Client: How does an antibody grip a site made largely of loops and short helical stretches, where exposed backbone lies among acidic, basic and nonpolar side chains? My target is a cupin domain-containing protein, and my binder is an antibody Fv.

Target sequence: MPKVSRDTATQGGDYGPVVELSEDLEPYTVDFRSFREDIDLTPLLKELPDGRCQCPHWGYVFKGELVLRYPDHEETFRAGEAFYAPPGHVPVHTAPGTEYVQFSPTEEVRRASAITLNRFPPLNG

Starting design: VH: EVQLLESGGGLVQPGGSLRLSCAASGFTFSDYYMSWVRQAPGKGLEWVSSISANDKYIYYADSVKGRFTISRDNSKNTLYLQMNSLRAEDTAVYYCARDFESYLGIPDGMDVWGQGTTVTVSS VL: QAVLTQPASLSASPGASASLTCTLRSGIRVDINPIYWYQQKPGSPPQYLLRYLIESDKQQGSGVPSRFSGSKDASANAGILLISGLQSEDEADYYCMILYRTSRVFGGGTKLTVL

The predicted pose of the binder on its target:
């Protein structure tokens, strides 16, 4: 499969506050994320070692902004920016309307994302 | 103890309408997605509809979209399913199910089910 | 092609183990989807048994005996419900379920007979 879009991705779903749609484009997993609400994933990641995602991401922000927290700083990624997010992050903010795509090594995604890819439950219930 | 109790089933003619209710108790109703699942006689389980805890996000199976309306009243701990334009293939036992909890990030699926209420659509 | 495929029936002896499979359609990855399992006895509503994603992220349903467990066979793209120490009361229909796009999707069910 040489390409994927939000309309053609076969993995993930619409969880209400978050829509996450992905596909394996070996050796990378492509993940399109859309946020209808501000999302802090800190509670979701509490059960991980150190409470952080260790999967590296490369991506591009189409709209809005995303904040990743590291042990000693935060990184903000905004519309129009390509990014590299090294391991050790917690997503702590998405402006409502944020859309981005990220690419991650599939083996790292399998290891980490079995915990996270299907864990975007609705907020404010 | 966590309980779900469906009501409102019955016999109805094709093209008719019914409104199902599901009374919830023993848990914080407003923290959970709620779902309707049906089972036609001798058949498997078919998901019908889900509603988010704050009723902001609503989902339907293609087979019922446009005919059925899910709703909830969190002040009454009650889930509803308004069924319009009923067809013979809508004949089933309709179950109310507690779906996954908001904010916890760990989906438990449909972990609590009611006893079901029977809808018969006879031609 | 169905999203989830389960064998229609399976037989096993009392005291033995049964492995019930739930195969995901090609293109839907078993390794990232939690697999939910339900038991249904005749005349009764379904009962939640367990959810399995990985060993560190699984949940046993309330009051469900530990002889019910989940796993996955990645090479077959399948979820597995293992029932060890089979008892006559384990004779039932078993359904798997996943969250798929905007839907919850059930398998067709497996009728387990304990002979």
């Amino acid at each position: 499969m040489p390409k994927v879009s939000r309309d053609t991705a076969t993995q993930g779903g619409d969880y209400g506050p978050v829509v996450e749609l992905s596909e394996d484009l070996e050796p990378y997993t492509v993940d399109f994320r859309s946020f209808r609400e501000d999302i802090d994933l800190t509670p979701l990641l509490k059960e991980l070692p150190d409470g952080r995602c260790q999967c590296p991401h490369w991506g591009y922000v189409f709209k809005g902004e995303l904040v990743l927290r590291y042990p000693d700083h935060e990184e903000t990624f905004r519309a129009g920016e390509a990014f590299y997010a090294p391991p050790g992050h917690v997503p702590v903010h998405t402006a409502p309307g944020t859309e981005y795509v990220q690419f991650s090594p599939t083996e790292e995604v399998r290891r980490a994302s079995a915990i996270t890819l299907n864990r975007f439950p609705p907020l404010n219930g | 103890e966590v309980q779900l109790l469906e009501s409102g089933g019955g016999l109805v003619q094709p093209g008719g309408s019914l409104r199902l209710s599901c009374a919830a108790s023993g848990f914080t109703f407003s923290d959970y997605y709620m779902s309707w699942v049906r089972q036609a006689p001798g058949k498997g389980l078919e998901w019908v509809s889900s509603i988010s805890a704050n009723d902001k996000y609503i989902y339907y199976a293609d087979s019922v979209k446009g005919r059925f309306t899910i709703s909830r009243d969190n002040s009454k701990n009650t889930l509803y399913l308004q069924m319009n334009s009923l067809r013979a293939e809508d004949t089933a036992v309709y179950y109310c199910a507690r779906d996954f909890e908001s904010y916890l990030g760990i989906p438990d699926g449909m972990d609590v089910w009611g006893q079901g209420t029977t809808v018969t659509v006879s031609s | 092609q169905a999203v989830l495929t389960q064998p229609a029936s399976l037989s096993a002896s009392p005291g033995a183990s049964a492995s019930l499979t739930c195969t995901l359609r090609s293109g839907i990855r078993v390794d990232i989807n939690p697999i939910y399992w339900y038991q249904q006895k005749p005349g009764s509503p379904p009962q939640y048994l367990l959810r399995y994603l990985i060993e560190s992220d699984k949940q046993q349903g309330s009051g469900v005996p530990s002889r019910f467990s989940g796993s996955k066979d990645a090479s077959a793209n399948a979820g597995i419900l293992l029932i060890s120490g089979l008892q006559s009361e384990d004779e039932a229909d078993y359904y798997c379920m996943i969250l798929y796009r905007t839907s919850r999707v059930f398998g067709g069910g497996t009728k387990l007979t304990v002979l």

Consultant: It has to find partners for the polar groups it buries while fitting closely against the nonpolar ones. The structures and outcomes I describe are a model's predictions, plausible but untested by experiment. HC and LC mark the binder's heavy and light chains, each numbered sequentially rather than by an antibody scheme.

At the start, HC tyrosines meet the target's loop from Asp14 to Pro17. The LC touches the preceding stretch and the region from Arg110 to Arg119.

Client: What does round one, LC isoleucine 32 to asparagine, do?

Consultant: It is predicted to strengthen binding. In CDR-L1, isoleucine rests against target Gln11 and Leu117, with a backbone hydrogen bond to Asn118. Asparagine keeps only the Gln11 contact but adds a hydrogen bond there, so an amide may suit this polar neighbor better. The substitution is carried forward.

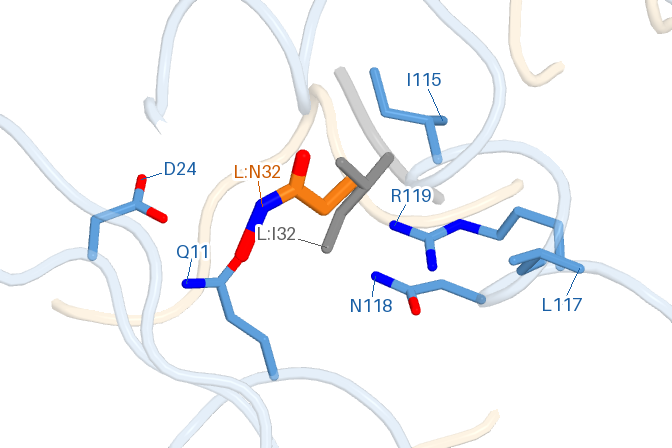
LC isoleucine 32 to asparagine near target Gln11, Leu117 and Asn118, with the old side chain gray, the new one orange and target residues blue. Each close-up shows one of several predicted models, with close polar atoms joined by dashes; the description keeps to bonds found in a majority of the models.

Client: Round two pairs HC tyrosine 57 to leucine with LC glycine 27 to threonine. What happens?

Consultant: The predicted effect is strongly negative, and no reliable binding arrangement emerges. HC Tyr57, in CDR-H2, lies against target Gly16, Pro17, Arg36 and Glu37 and hydrogen bonds to Glu37. Leucine has neither its flat ring nor its hydroxyl. Threonine might also strain the backbone where LC Gly27 bonds to target Thr10, so either substitution could be responsible.

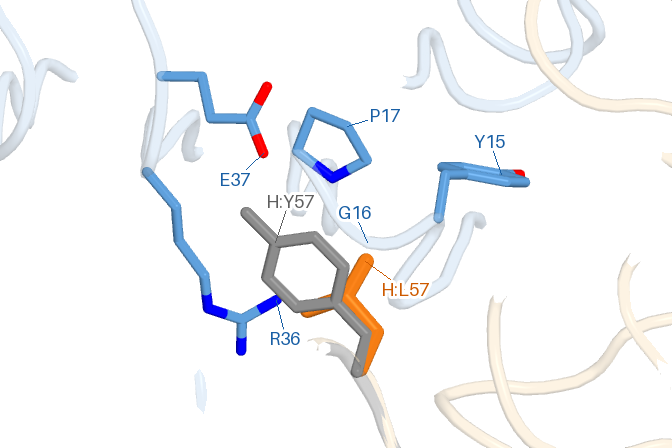
HC tyrosine 57 to leucine, overlaid on the earlier design's pose, near target Gly16, Pro17, Arg36 and Glu37.

Client: And round three, HC tyrosine 57 to glutamate with LC proline 34 to glutamine?

Consultant: This pair is predicted to weaken binding greatly, leaving the antibody's placement uncertain. Glutamate removes the ring and would put negative charge beside target Glu37. LC Pro34 has no consistent target contact, although it may help shape CDR-L1.

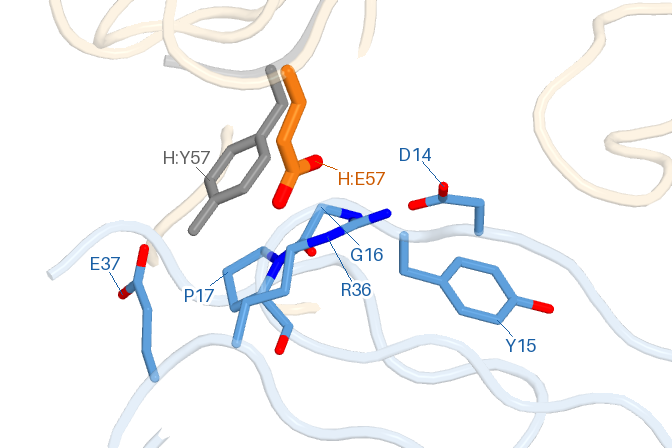
HC tyrosine 57 to glutamate, overlaid on the earlier design's pose, near target Pro17, Arg36 and Glu37.

Client: Round four takes HC tyrosine 57 to phenylalanine and LC arginine 101 to isoleucine.

Consultant: The predicted effect is large and negative, with no dependable complex to inspect. Phenylalanine keeps the ring but lacks the hydroxyl for target Glu37. In CDR-L3, isoleucine cannot reproduce the arginine side chain's hydrogen bonds to the backbone of target Arg6 and Ala9. The two losses cannot be separated here.

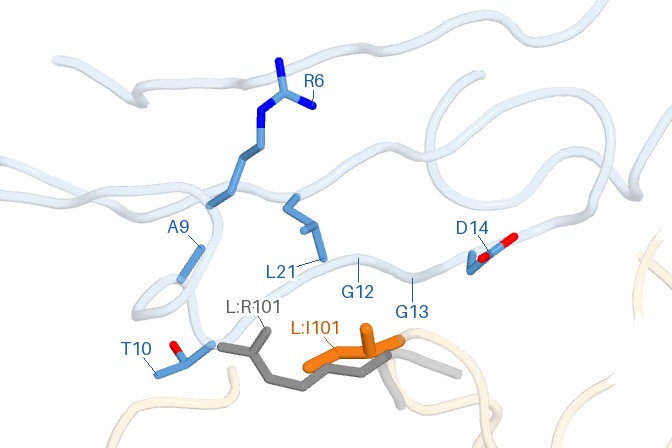
LC arginine 101 to isoleucine, overlaid on the earlier design's pose, near target Arg6, Ala9, Gly12 and Asp14.

Client: What about round five, HC isoleucine 106 to glutamine and LC asparagine 32 to tyrosine?

Consultant: Predicted binding is essentially unchanged. In CDR-H3, glutamine hydrogen bonds to target Arg119, where isoleucine has no regular partner. Tyrosine lies against target Gln11 and Asp24, bonding to Asp24 in place of Gln11. Elsewhere, HC Asn54 reaches target Gly125, while LC Arg101 loses its bond to target Arg6. Gains and losses may cancel, and neither substitution is kept.

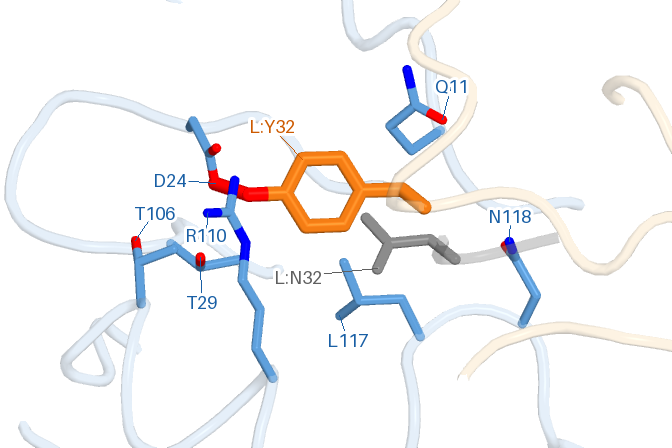
LC asparagine 32 to tyrosine, near target Gln11 and Asp24.

Client: Round six combines LC asparagine 32 to tyrosine with LC tyrosine 100 to threonine.

Consultant: Together they are predicted to weaken binding sharply, and the complex cannot be placed with confidence. LC Asn32's amide, the partner of target Gln11, goes, as does the CDR-L3 ring resting on target Thr10. Since LC Tyr32 is tolerated in round five, suspicion falls on the small threonine, though it is not tested alone.

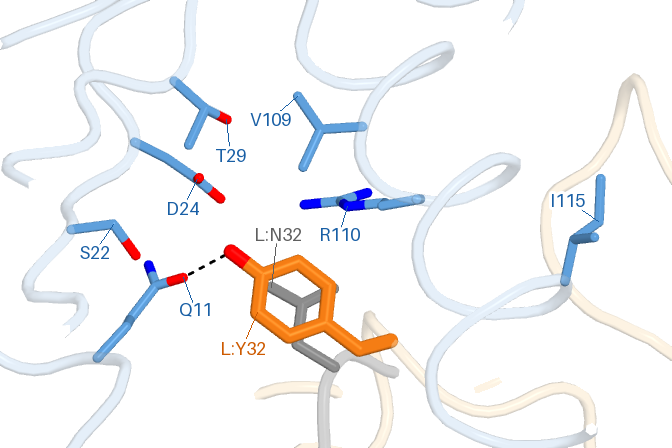
LC asparagine 32 to tyrosine, near target Gln11, Ser22 and Asp24.

Client: How does round seven fare, with LC asparagine 32 to arginine and LC tyrosine 100 to leucine?

Consultant: The predicted effect is neutral. Arginine still touches target Gln11 but trades that hydrogen bond for one to Ser22 and a salt bridge with Asp24. Leucine only grazes target Thr10 and Gly12. The antibody shifts, bringing HC Tyr103 against target Pro17 and Ile39. The new contacts may merely offset the lost ring, and the best design so far stands.

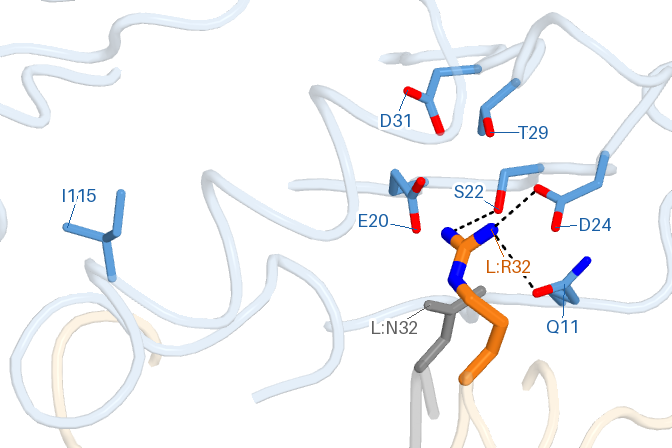
LC asparagine 32 to arginine, near target Gln11, Ser22 and Asp24.

Client: Round eight is HC tyrosine 57 to asparagine with LC asparagine 33 to glutamine.

Consultant: Binding is predicted to weaken greatly, with no trustworthy arrangement of the partners. LC Asn33 has no stable target contact to lose. The likelier cause is at HC position 57, where asparagine can hydrogen bond but is probably too small to span target Pro17 and Arg36 as tyrosine does.

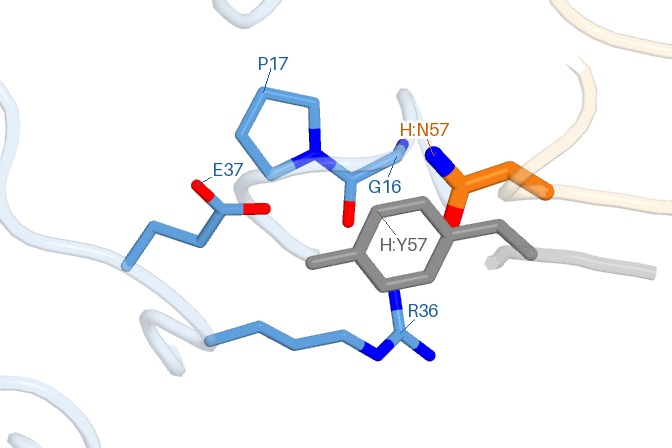
HC tyrosine 57 to asparagine, near target Gly16, Pro17, Arg36 and Glu37.

Client: And round nine, HC isoleucine 106 to serine with LC tyrosine 100 to tryptophan?

Consultant: The predicted effect is positive. Tryptophan rests on target Thr10 just as tyrosine does, and neither residue at HC position 106 holds a lasting contact, so the contacts do not explain the gain. A broader ring or a less greasy CDR-H3 might help. Both substitutions join LC Asn32 in the best design so far.

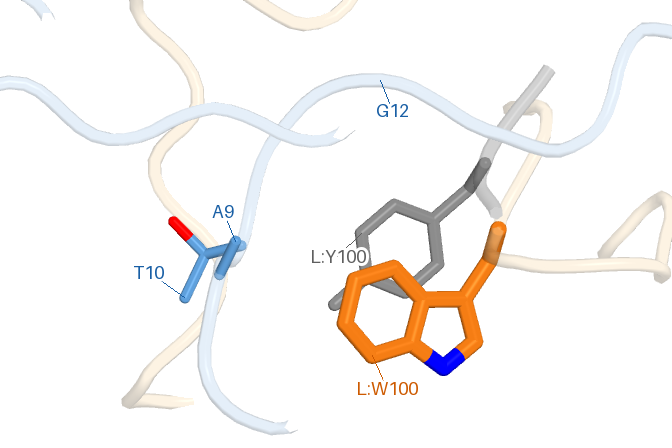
LC tyrosine 100 to tryptophan, near target Ala9, Thr10 and Gly12.

Client: Round ten changes only HC serine 106 to glycine.

Consultant: That is predicted to weaken binding. Serine has no regular target partner, and glycine merely brushes target Arg119, so the contacts offer little explanation. Glycine may make the loop more flexible and costlier to order. Serine stays.

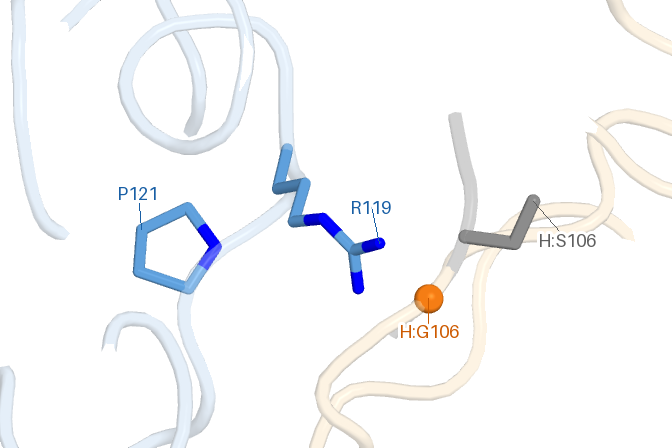
HC serine 106 to glycine, near target Arg119 and Pro121.

Client: What of round eleven, HC glutamate 101 to lysine and LC arginine 101 to lysine?

Consultant: Here the predicted effect is negative. The HC substitution reverses a charge in CDR-H3 and exchanges a faint touch on target Pro121 for one on Pro122. LC Lys101 makes main-chain bonds with target Gly12 and Asp14 but loses arginine's bonds to the backbone of Arg6, Asp7 and Ala9. The antibody moves, and LC Trp100 leaves target Thr10. Arginine's broad guanidinium group probably bridges backbone carbonyls better than lysine's amine.

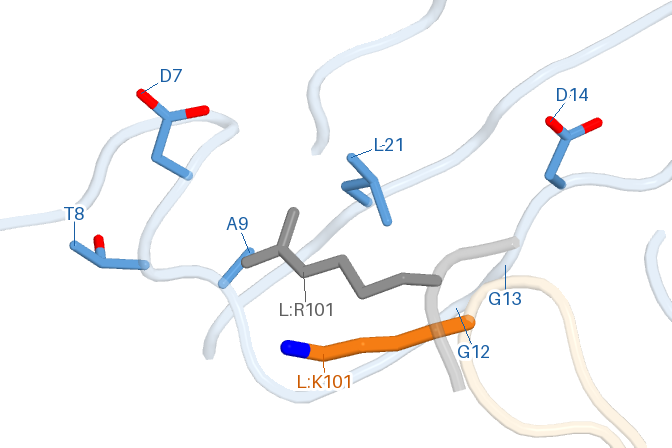
LC arginine 101 to lysine, near target Asp7, Ala9, Gly12 and Asp14.

Client: Round twelve pairs HC phenylalanine 100 to proline with LC arginine 101 to lysine.

Consultant: They are predicted to weaken binding severely, and no convincing complex results. Lysine presumably gives up the same hydrogen bonds. HC Phe100 has no persistent target contact at this stage, but proline restricts the backbone and could distort CDR-H3.

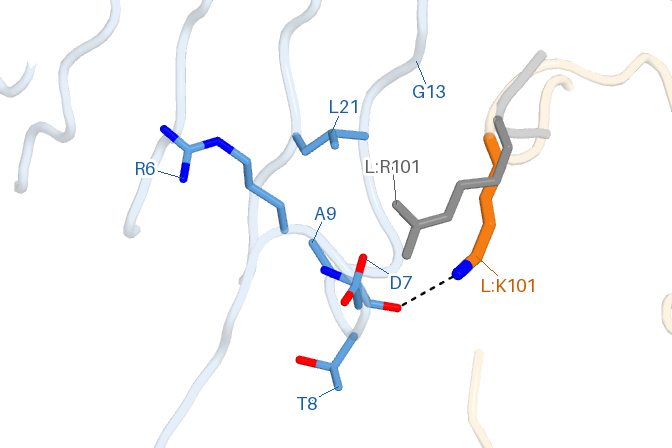
LC arginine 101 to lysine, near target Arg6, Asp7 and Ala9.

Client: Round thirteen has LC asparagine 33 to glutamine and LC aspartate 57 to leucine.

Consultant: This pair is predicted to strengthen binding greatly. LC Asp57, in CDR-L2, touches target Leu117 in the best design so far, whereas leucine settles against Ala114 and Asn118. LC position 33 goes from no regular contact to skimming target Thr10 and Gln11. Farther away, HC Tyr33 and HC Phe100 close on target Phe120, and HC Leu104 pairs with its backbone.

A nonpolar side chain plausibly suits this helical surface better than a carboxylate, which is costly to strip of water. The gain belongs to the pair, though, and both are carried forward.

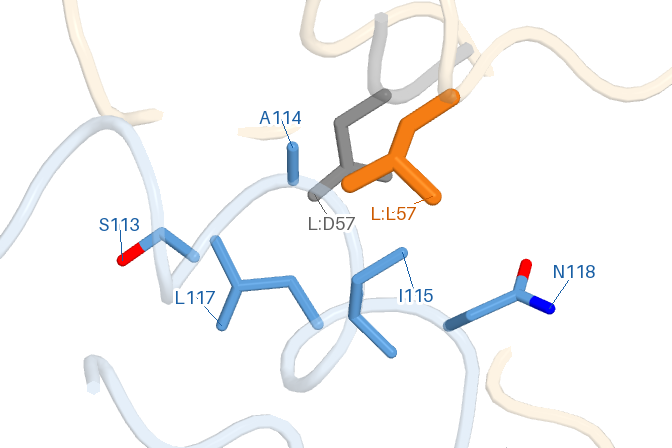
LC aspartate 57 to leucine, near target Ala114, Leu117 and Asn118.

Client: What happens in round fourteen, with LC leucine 57 to aspartate and LC arginine 101 to lysine?

Consultant: The predicted effect is strongly negative. Aspartate swaps leucine's contacts for a salt bridge with target Arg119, and lysine again makes only main-chain bonds. The antibody shifts, putting LC Arg51 near the like charge of target Arg119. Target Phe120 loses its contact with HC Tyr33 and its backbone bonds to HC Leu104 and Gly105. The salt bridge apparently cannot repay all that.

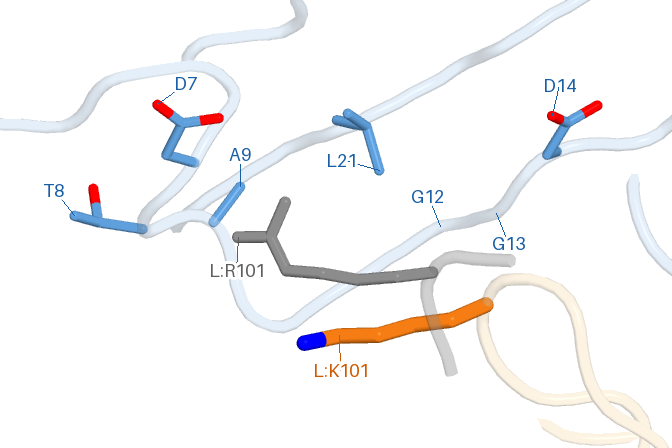
LC arginine 101 to lysine, near target Asp7, Ala9, Gly12 and Asp14.

Client: And round fifteen, HC glutamate 101 to lysine with LC leucine 57 to aspartate?

Consultant: Again binding is predicted to weaken greatly. Aspartate turns to target Arg119, and the light touch of HC position 101 moves from target Phe120 to Pro122. As the antibody shifts, HC Tyr33, Phe100 and Leu104 lose their contacts with Phe120. Both rounds that restore aspartate disrupt this cluster despite retaining LC Gln33, which suggests that LC Leu57 supports it, although neither isolates the substitution.

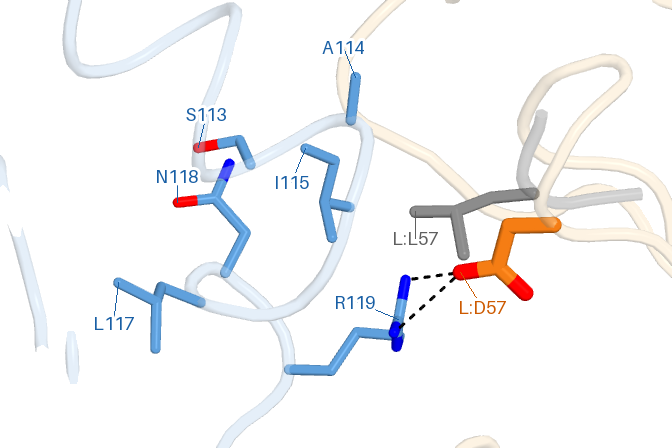
LC leucine 57 to aspartate, near target Ala114, Asn118 and Arg119.

Client: Round sixteen is HC tyrosine 57 to histidine alone.

Consultant: The predicted effect is large and negative. Histidine still lies against target Gly16, Pro17 and Arg36 and hydrogen bonds to Glu37, losing only the packing against Glu37. That hardly explains so large a drop. Tyrosine's longer reach and larger ring may give a closer fit.

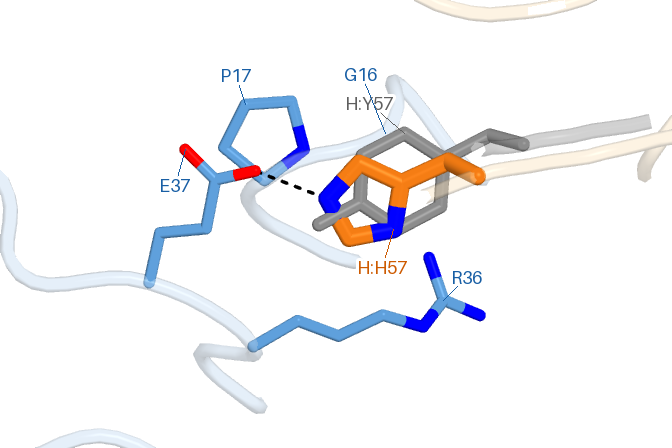
HC tyrosine 57 to histidine, near target Gly16, Pro17, Arg36 and Glu37.

Client: Which design comes out best overall?

Consultant: The one from round thirteen, carrying HC Ser106 and LC Asn32, Gln33, Leu57 and Trp100. It is predicted to bind much more strongly than the start, with moderate confidence in the modelled interface.

Final design: VH: EVQLLESGGGLVQPGGSLRLSCAASGFTFSDYYMSWVRQAPGKGLEWVSSISANDKYIYYADSVKGRFTISRDNSKNTLYLQMNSLRAEDTAVYYCARDFESYLGSPDGMDVWGQGTTVTVSS VL: QAVLTQPASLSASPGASASLTCTLRSGIRVDNQPIYWYQQKPGSPPQYLLRYLIESLKQQGSGVPSRFSGSKDASANAGILLISGLQSEDEADYYCMILWRTSRVFGGGTKLTVL

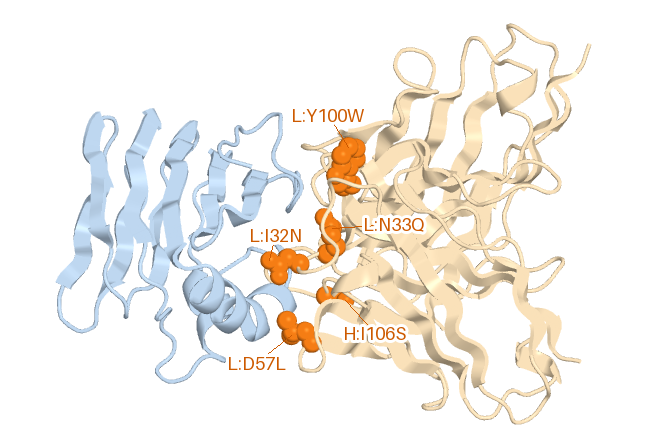
The final complex, with the target pale blue, the binder pale orange and side chains that differ from the start as orange spheres.

Client: So what does this target want from a binder?

Consultant: The predictions favor tyrosine at HC position 57, with its ring against target Pro17 and Arg36 and a hydrogen bond to Glu37, supported by HC Tyr33, Lys56 and Tyr59. They favor arginine at LC position 101 for the target's exposed backbone from Arg6 to Ala9. Nonpolar leucine at LC position 57, beside target Ala114, goes with an HC grip on target Phe120.

Around these, they favor a small amide at LC position 32 for target Gln11 and, as a pair, a large aromatic at LC position 100 with serine at HC position 106. They argue against replacing HC Tyr57, even with another ring, and against glycine at HC position 106. On evidence from paired substitutions, they also discourage lysine or isoleucine at LC position 101, threonine at LC position 100, and aspartate at LC position 57, even when it gains a salt bridge.